The surface of flavodoxin that this binder covers is rich in acid. A loop carrying aspartate and glutamate runs into a helix lined with more aspartates, with a few leucines and alanines among the charges and further loops at the edge of the site. The structures and binding outcomes described here all come from a model that predicts structure, and none has been measured.

Target sequence: MQVKILYTSLTGNTQEAVDVLSDALENIDAEVVAFDADDGIAADEFFSDGDAYVLASYTDGEGELPDGMLDLADDLADIDLNGLPVAVLGTGDTSYEYFCGAVDELEKLVQQAGGQLIAPSVKIEMAPDDAACAAIAQFAQTLVTQAQNLSEN

Starting binder, a 90-residue minibinder: MLERILRALGGRPEDREAVIELVRRFYRAKAAGDLDEMRRVKREYYELYKRLASDPSAPKAVRRAPRPILRRLRAEEREVLRRHGIPVAD

Predicted structure:
């Protein structure tokens, strides 16, 4: 099973969450391929040849998609994900009014493009603490289980 | 950058005027040191971008037109926050 992750990080918190997720997935025998959104992968290339897909993003300001996710958002308006299994993970700061609002926007965009959200999204305050790492581990297990059900029966 | 965006919005006078006004407000707020107004204008500009980006009747050039200024306003705000020692989220 291969899980593809597209992430954007400004100060490192989202990168750390992706590292925790990657380790959790590898511990349950999934292969992980992670893409930094700044490298410019097109959405139709990212959403191909994987068994499941993860979008991992921080939130800019008051609930906004960050610069690194704007190309993905534009591409999603023009493609059909045709039921592909996607899940969303995000970092944020609870001192802002719209904690992890980019997660909510990405969920909406995925569903509008015809993708299937196969795990509850994870919203992490700042860098992952022990509770966040446990939530990420459960997210990884749910993701792999649901993706296996879709591909294997 | 602004001229290119306004040219792309040529058939949409209300959207064109909104872009002009938001840019003017932002730089007025920046000159005044009004961080709250800078944040408000940036958020309003993002909402304009979202509305255009999600308009199925608009060509891709129109839907993407606000993005270069959005990136500029975000960069300007981050620099001002950095100078004031205010951390940015990630």
């Amino acid at each position: 099973m291969q899980v593809k992750i597209l992430y954007t990080s400004l100060t490192g918190n989202t990168q750390e969450a992706v590292d925790v997720l990657s380790d959790a997935l590898e511990n349950i025998d999934a292969e992980v391929v992670a893409f930094d959104a700044d490298d410019g992968i097109a959405a139709d290339e990212f959403f191909s040849d994987g068994d499941a897909y993860v979008l991992a993003s921080y939130t800019d300001g008051e609930g906004e998609l960050p610069d690194g996710m704007l190309d993905l958002a534009d591409d999603l308006a023009d493609i059909d994900l045709n039921g592909l299994p996607v899940a969303v993970l995000g970092t944020g700061d609870t001192s802002y009014e719209y904690f992890c609002g980019a997660v909510d926007e990405l969920e909406k965009l995925v569903q509008q493009a015809g993708g299937q959200l196969i795990a509850p999204s994870v919203k992490i305050e700042m860098a992952p603490d022990d509770a966040a790492c446990a939530a990420i581990a459960q997210f990884a297990q749910t993701l792999v289980t649901q993706a296996q059900n879709l591909s294997e029966n | 950058m602004l001229e290119r965006i306004l040219r792309a919005l040529g058939g949409r006078p209300e959207d064109r005027e909104a872009v002009i006004e938001l840019v003017r407000r932002f730089y007025r707020a920046k000159a005044a040191g009004d961080l709250d107004e800078m944040r408000r204008v940036k958020r309003e500009y993002y909402e304009l971008y979202k509305r255009l980006a999600s308009d199925p009747s608009a060509p891709k050039a129109v839907r993407r037109a606000p993005r270069p200024i959005l990136r500029r306003l975000r960069a300007e705000e981050r620099e001002v926050l950095r100078r004031h020692g205010i951390p940015v989220a990630d």

The binder lays its third and fourth helices across this surface. Helix 3 presents K42, Y46, Y49 and K50, while helix 4 offers a row of basic side chains to the target's D60, E64, D67, D71, D74 and D78. The binder's tail reaches the target loop around T11. Every replacement is made in the binder, and each mutant is built on, and compared with, the best design so far.

The first mutant combines P56->R and D90->T, and its predicted affinity is higher. In the loop after helix 3, the proline had no steady partner, whereas the arginine hydrogen bonds to the backbone of target A77. At the tail, threonine gives up several of the aspartate's hydrogen bonds but stays against target L10, T11 and Y58. Both changes make the binder more positive, which may suit an acidic surface, though their shares cannot be separated. Both are carried forward.

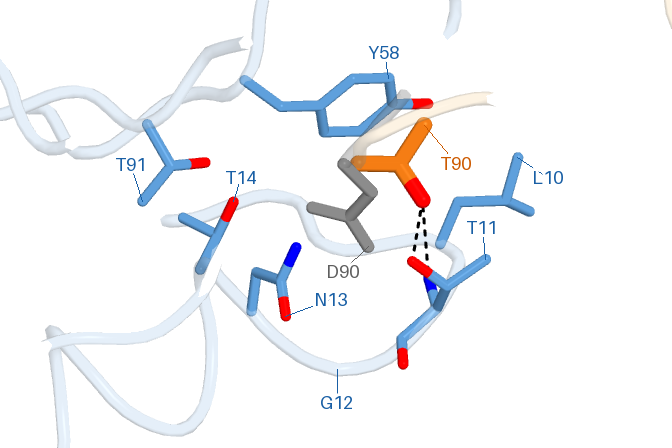
D90->T beside target L10, T11, T14 and Y58, with the old side chain gray, the new one orange and the target's residues blue. The close-ups each come from a single predicted structure, whose polar contacts are dashed; the description keeps to bonds found in a majority of the models.

With R74->N, computed binding goes down sharply. This helix 4 arginine forms salt bridges with target D60, E64 and D67 and hydrogen bonds to the backbone of L65. Asparagine is short and neutral, presumably unable to span that cluster of acids, and the model can no longer place the binder reliably. The arginine stays.

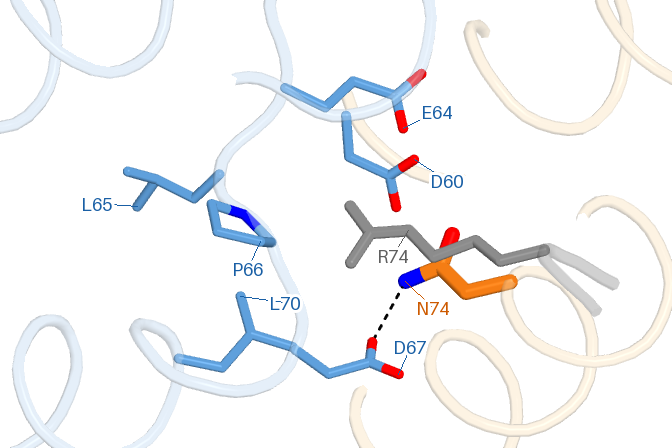
R74->N among target D60, E64, L65 and D67.

A53->F leaves predicted affinity about where it was. The helix 3 alanine only grazes the target, while phenylalanine reaches the nonpolar side chains of target L65, A73 and L109. There is evidently room for a ring, but the contacts do not explain why filling it brings no gain. The replacement is not kept.

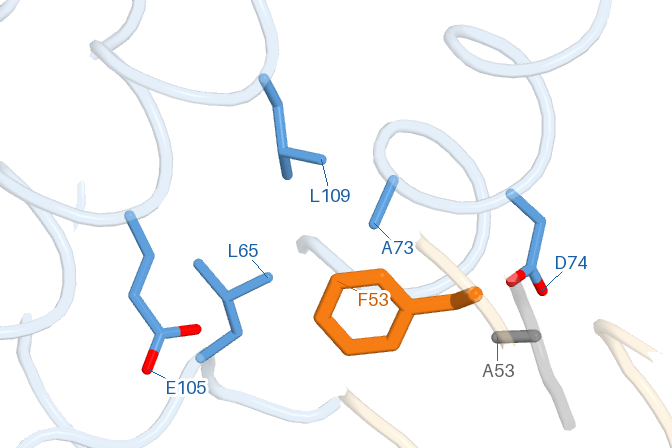
A53->F with target L65, A73 and L109.

Together, R64->V, R67->Y and L70->V are predicted to destabilize the complex severely. The two helix 4 arginines had formed salt bridges with target D71, D74 and D75, while the binder's L70 made only slight contact. The mutant has no dependable binding geometry. Losing positive charge opposite the aspartates is a plausible cause, but no single replacement can be blamed, and all are dropped.

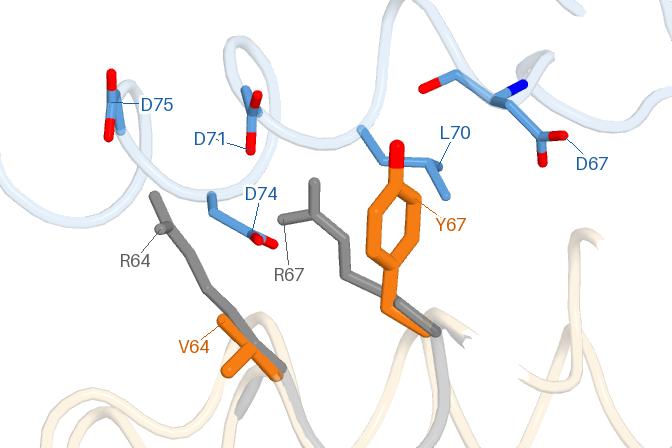
R67->Y and R64->V near target D71, D74 and D75, with the mutant laid onto the earlier design's pose.

K50->M comes out ahead in the prediction. The helix 3 lysine had paired with target E105, and methionine instead settles against target L65 and L109. Nearby, binder R56 adds hydrogen bonds to the backbone of target L76 and I79. An exposed salt bridge competes with water and often contributes little, so covering the leucines with a flexible nonpolar chain is probably the better use of this position. This becomes the best design so far.

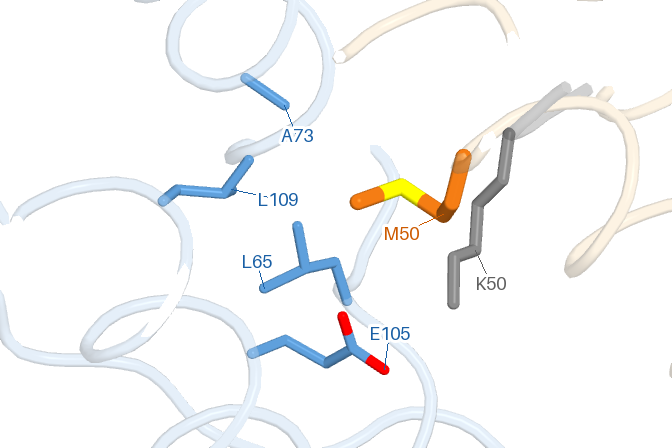
K50->M with target L65, A73, E105 and L109.

The mutant with Y46->K, R56->I and T90->Y scores far below that design. Binder Y46 had rested on target E64 and L65, R56 had bonded to the target backbone, and T90 had lain by T11, N13 and M126. A ring and a hydrogen bond donor are lost while the tail gains bulk, and any of these could explain why the model finds no trustworthy arrangement. None is retained.

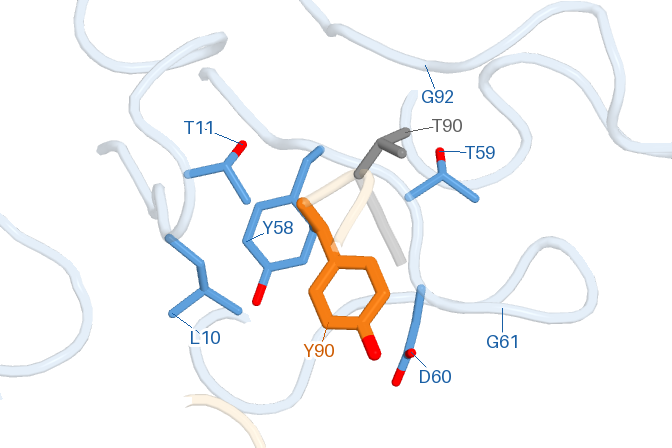
T90->Y near target L10, T11, Y58 and D60.

R71->H with R78->H makes no clear difference to computed binding. Both helix 4 arginines only skim the target in the best design so far, and the histidines hydrogen bond to target D67 and D60, respectively. A full positive charge seems dispensable at these positions, at least when a polar side chain takes its place. The pair is not adopted.

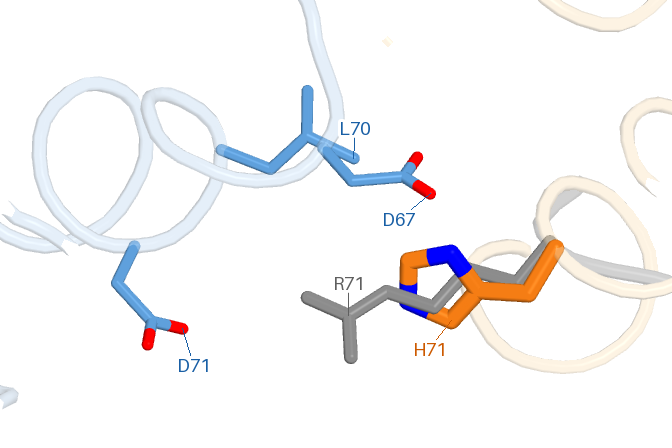
R71->H beside target D67, L70 and D71.

R64->K scores level with the best design so far. Lysine still lies against target D74, although the arginine's salt bridges to D74 and D75 are gone. Those particular bridges therefore appear to matter little when the positive charge remains. Arginine is left in place.

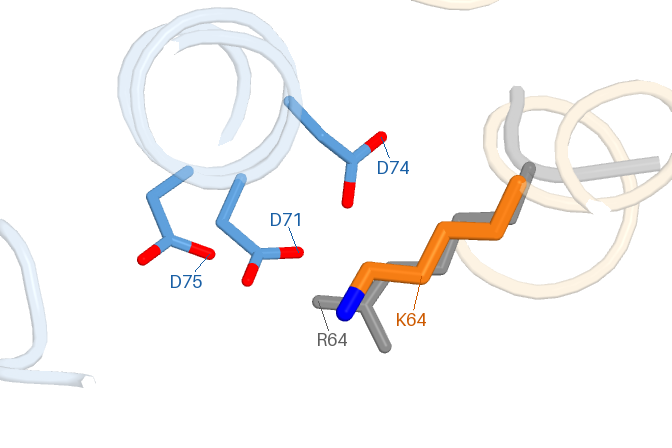
R64->K with target D71, D74 and D75.

After R12->Y, predicted affinity is essentially unchanged. The position lies in a binder loop away from the interface, where neither side chain has a lasting contact with the target. The tyrosine is not carried forward.

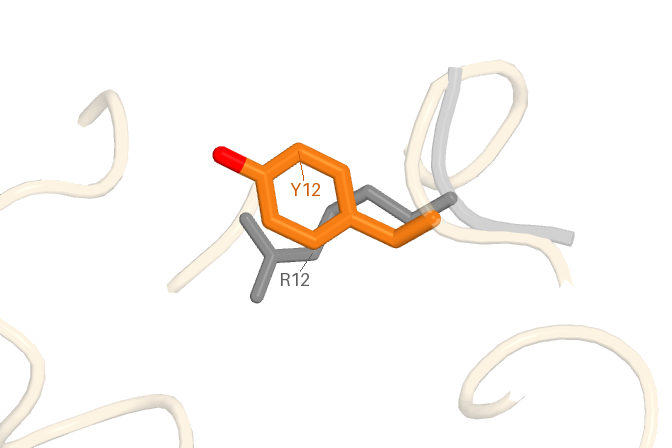
R12->Y, with no target residue close enough to be drawn.

Pairing R56->M with R67->Y lowers predicted affinity. Methionine cannot supply the arginine's hydrogen bonds to the backbone of target L76 and I79, and it merely brushes A77. Tyrosine keeps contact with target L70 and hydrogen bonds to D71, but the salt bridge there is lost. Either loss could account for the decline, and both arginines stay.

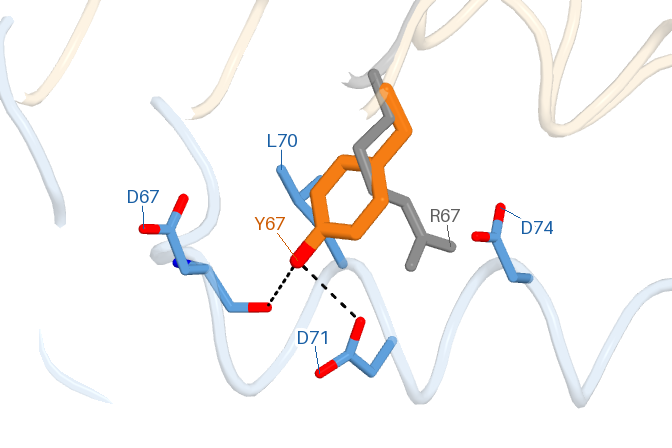
R67->Y beside target D67, L70, D71 and D74.

Y46->K, R64->H and A89->L together put the mutant far behind in the prediction. The binder loses its ring against target E64 and L65 and its arginine opposite D74 and D75, while a larger side chain replaces a lightly engaged alanine in the tail. No reliable placement emerges, and the mutant is discarded. Both mutants containing Y46->K fare very poorly, which casts suspicion on it without isolating it.

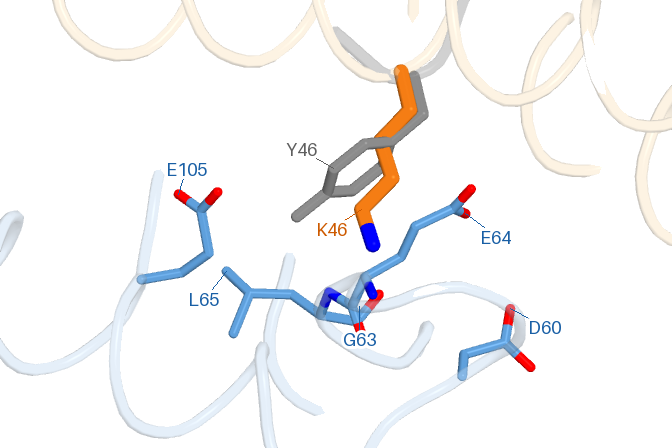
Y46->K near target E64, L65 and E105, with the mutant laid onto the earlier design's pose.

The combination of Y46->F, R64->K and L70->F is predicted to stabilize the complex. Binder F46 loses the tyrosine's hydrogen bond to the backbone of target L65 but lies against E64, L65 and E105. On helix 4, binder F70 reaches the target's E64 and L70, where leucine made only glancing contact. Since R64->K alone was neutral, the gain probably comes from one or both rings, which can cover leucines and the nonpolar stems of glutamates. All three replacements are carried forward.

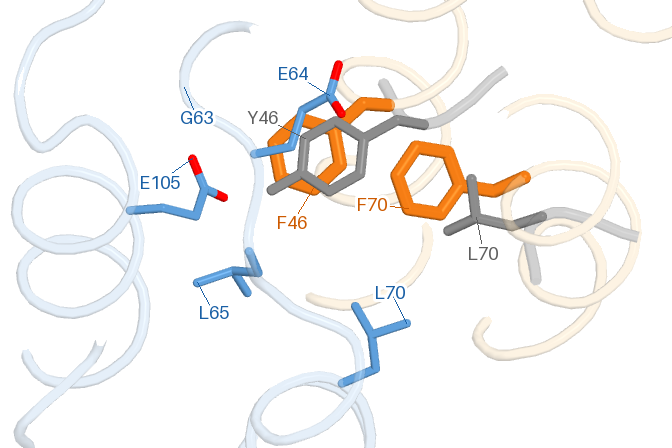
Y46->F and L70->F with target E64, L65, L70 and E105.

With S54->A and V88->P, computed binding goes up. Binder position 54 remains only loosely near target Q112, and position 88 near D60 and Y96, although binder Y49 gains contact with target D74. These small shifts do little to explain the result. Alanine may steady helix 3, or proline may stiffen the tail. Both join the best design so far.

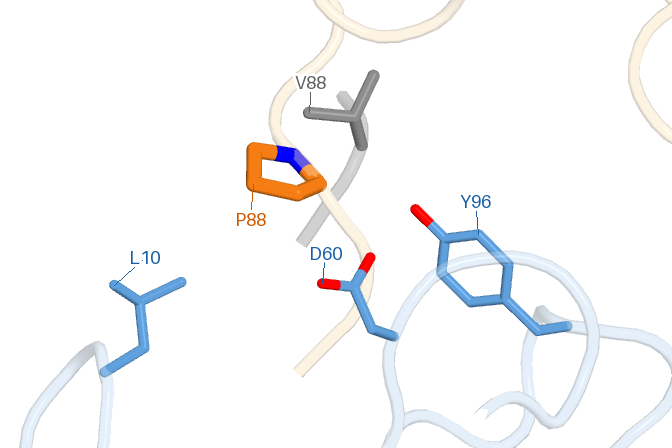
V88->P near target L10, D60 and Y96.

F46->G brings a large fall in predicted affinity. Glycine removes the ring lying against target E64, L65 and E105, and may also loosen helix 3, leaving the model unsure where the binder sits. Considered alongside the tyrosine and lysine variants, this suggests that the position needs an aromatic ring, with the hydroxyl optional. Phenylalanine stays.

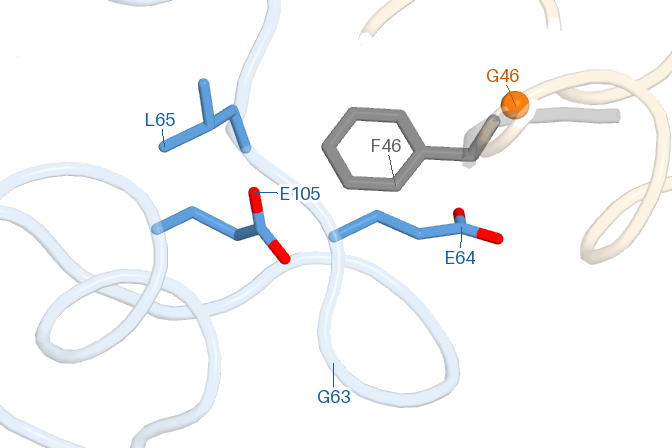
F46->G with target G63, E64, L65 and E105.

The mutant carrying K42->A, R43->K and K64->E scores far below the best design so far. Alanine gives up the salt bridge to target E64. Lysine at 43 holds on to target E62 but loses the arginine's links to G63 and E105. Glutamate at 64 puts a negative charge close to target D74. Lost attraction and added repulsion probably both contribute, and none of the replacements is kept.

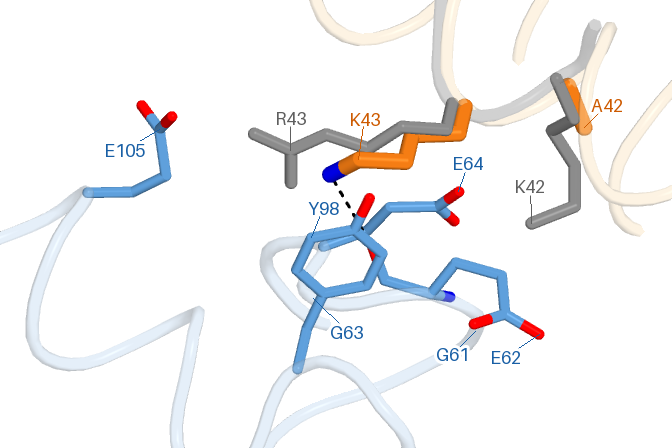
R43->K and K42->A beside target E62, E64, Y98 and E105.

Computed binding holds steady with E14->A. This residue is in the binder's second helix and has no consistent target partner before or after. Removing an acid this remote seems to matter little, and the glutamate remains.

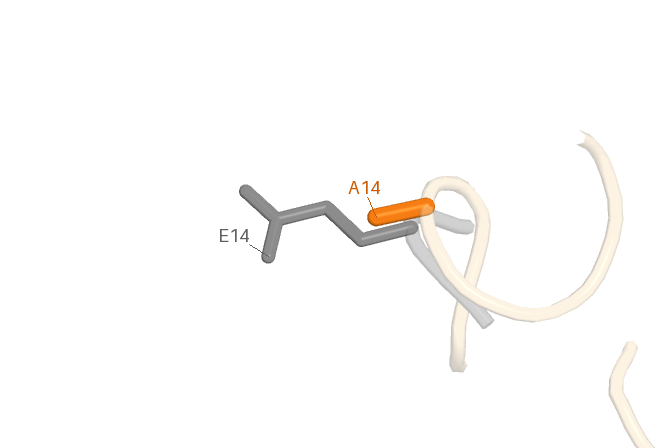
E14->A, with no target residue near enough to be shown.

D36->A, E47->L and R71->K jointly come out ahead in the prediction. On helix 3, position 36 stays clear of the target, and the new leucine at 47 just reaches target E105. On helix 4, the contact made by position 71 shifts from target L70 to D67. The direct changes are modest, so removing negative charge from a helix that faces an acidic surface may be what helps, although no replacement is tested alone. All three are kept.

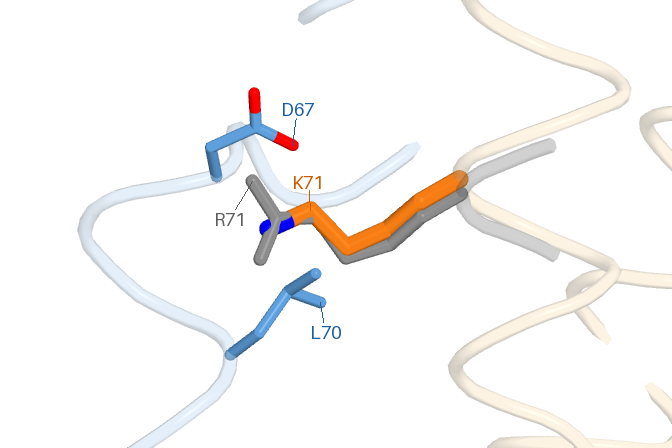
R71->K with target D67 and L70.

Y49->F, A53->Y and A54->S are predicted to destabilize the complex greatly. Phenylalanine at 49 still meets target L70 but loses the tyrosine's contact and hydrogen bond with D74. The new tyrosine at 53 presses against target A73 and D74, while binder M50 loses A73 and R56 loses its close fit with A77. Serine at 54 remains marginal. A ring at 53 was tolerated in an earlier design, so bulk alone is a doubtful explanation, and the missing hydroxyl at 49 may share the blame. The mutant is set aside.

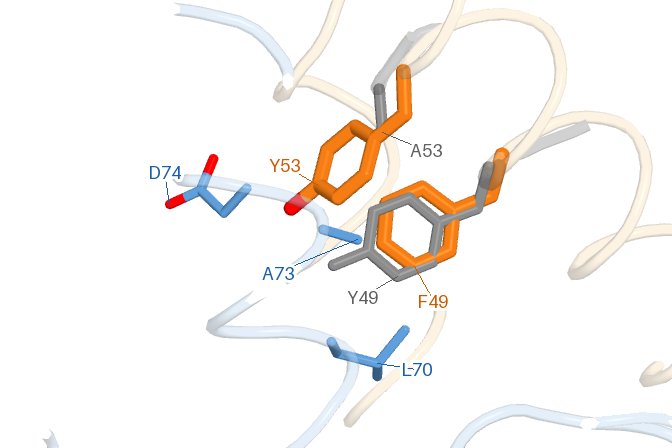
A53->Y and Y49->F with target L70, A73 and D74.

The best design overall is the one completed by D36->A, E47->L and R71->K. It also carries P56->R, D90->T, K50->M, Y46->F, R64->K, L70->F, S54->A and V88->P. It scores far above the starting binder in the prediction, and its interface is modelled with confidence.

Final binder sequence: MLERILRALGGRPEDREAVIELVRRFYRAKAAGDLAEMRRVKREYFLLYMRLAADRSAPKAVRKAPRPIFKRLRAEEREVLRRHGIPPAT

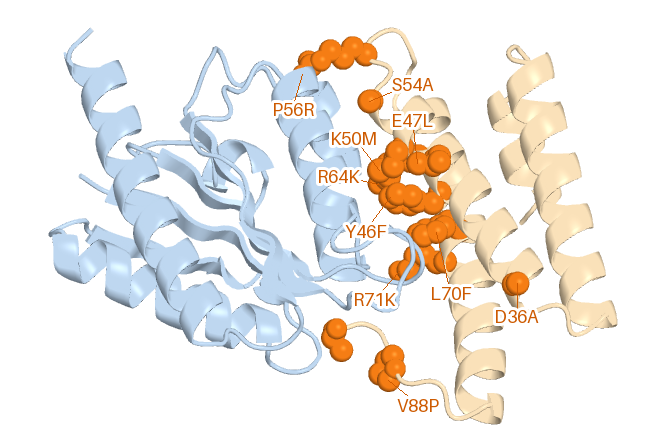
The whole final complex, with the target pale blue, the binder pale orange and the side chains that differ from the start as orange spheres.

Against this target, the predictions favor a nonpolar center surrounded by positive charge. The clearest single-position evidence supports an aromatic ring at binder position 46 over target E64 and L65, arginine at 74 among target D60, E64 and D67, and methionine rather than lysine at 50 beside target L65. Evidence from combined replacements favors phenylalanine at 70, tyrosine at 49 to hydrogen bond with target D74, and arginine at 56 to reach the target backbone from L76 to I79. It also supports basic side chains at binder positions 42, 43, 64 and 67, with lysine serving as well as arginine at 64. Binder K60 and R63 pair with target D78 but were never varied, while positions 71 and 78 tolerate histidine.

The predictions argue against removing the ring at 46, putting a short neutral side chain at 74, stripping several basic residues from the rim at once, or placing an acid opposite the target's aspartates. Extra contact alone, as with phenylalanine at 53, need not raise predicted affinity.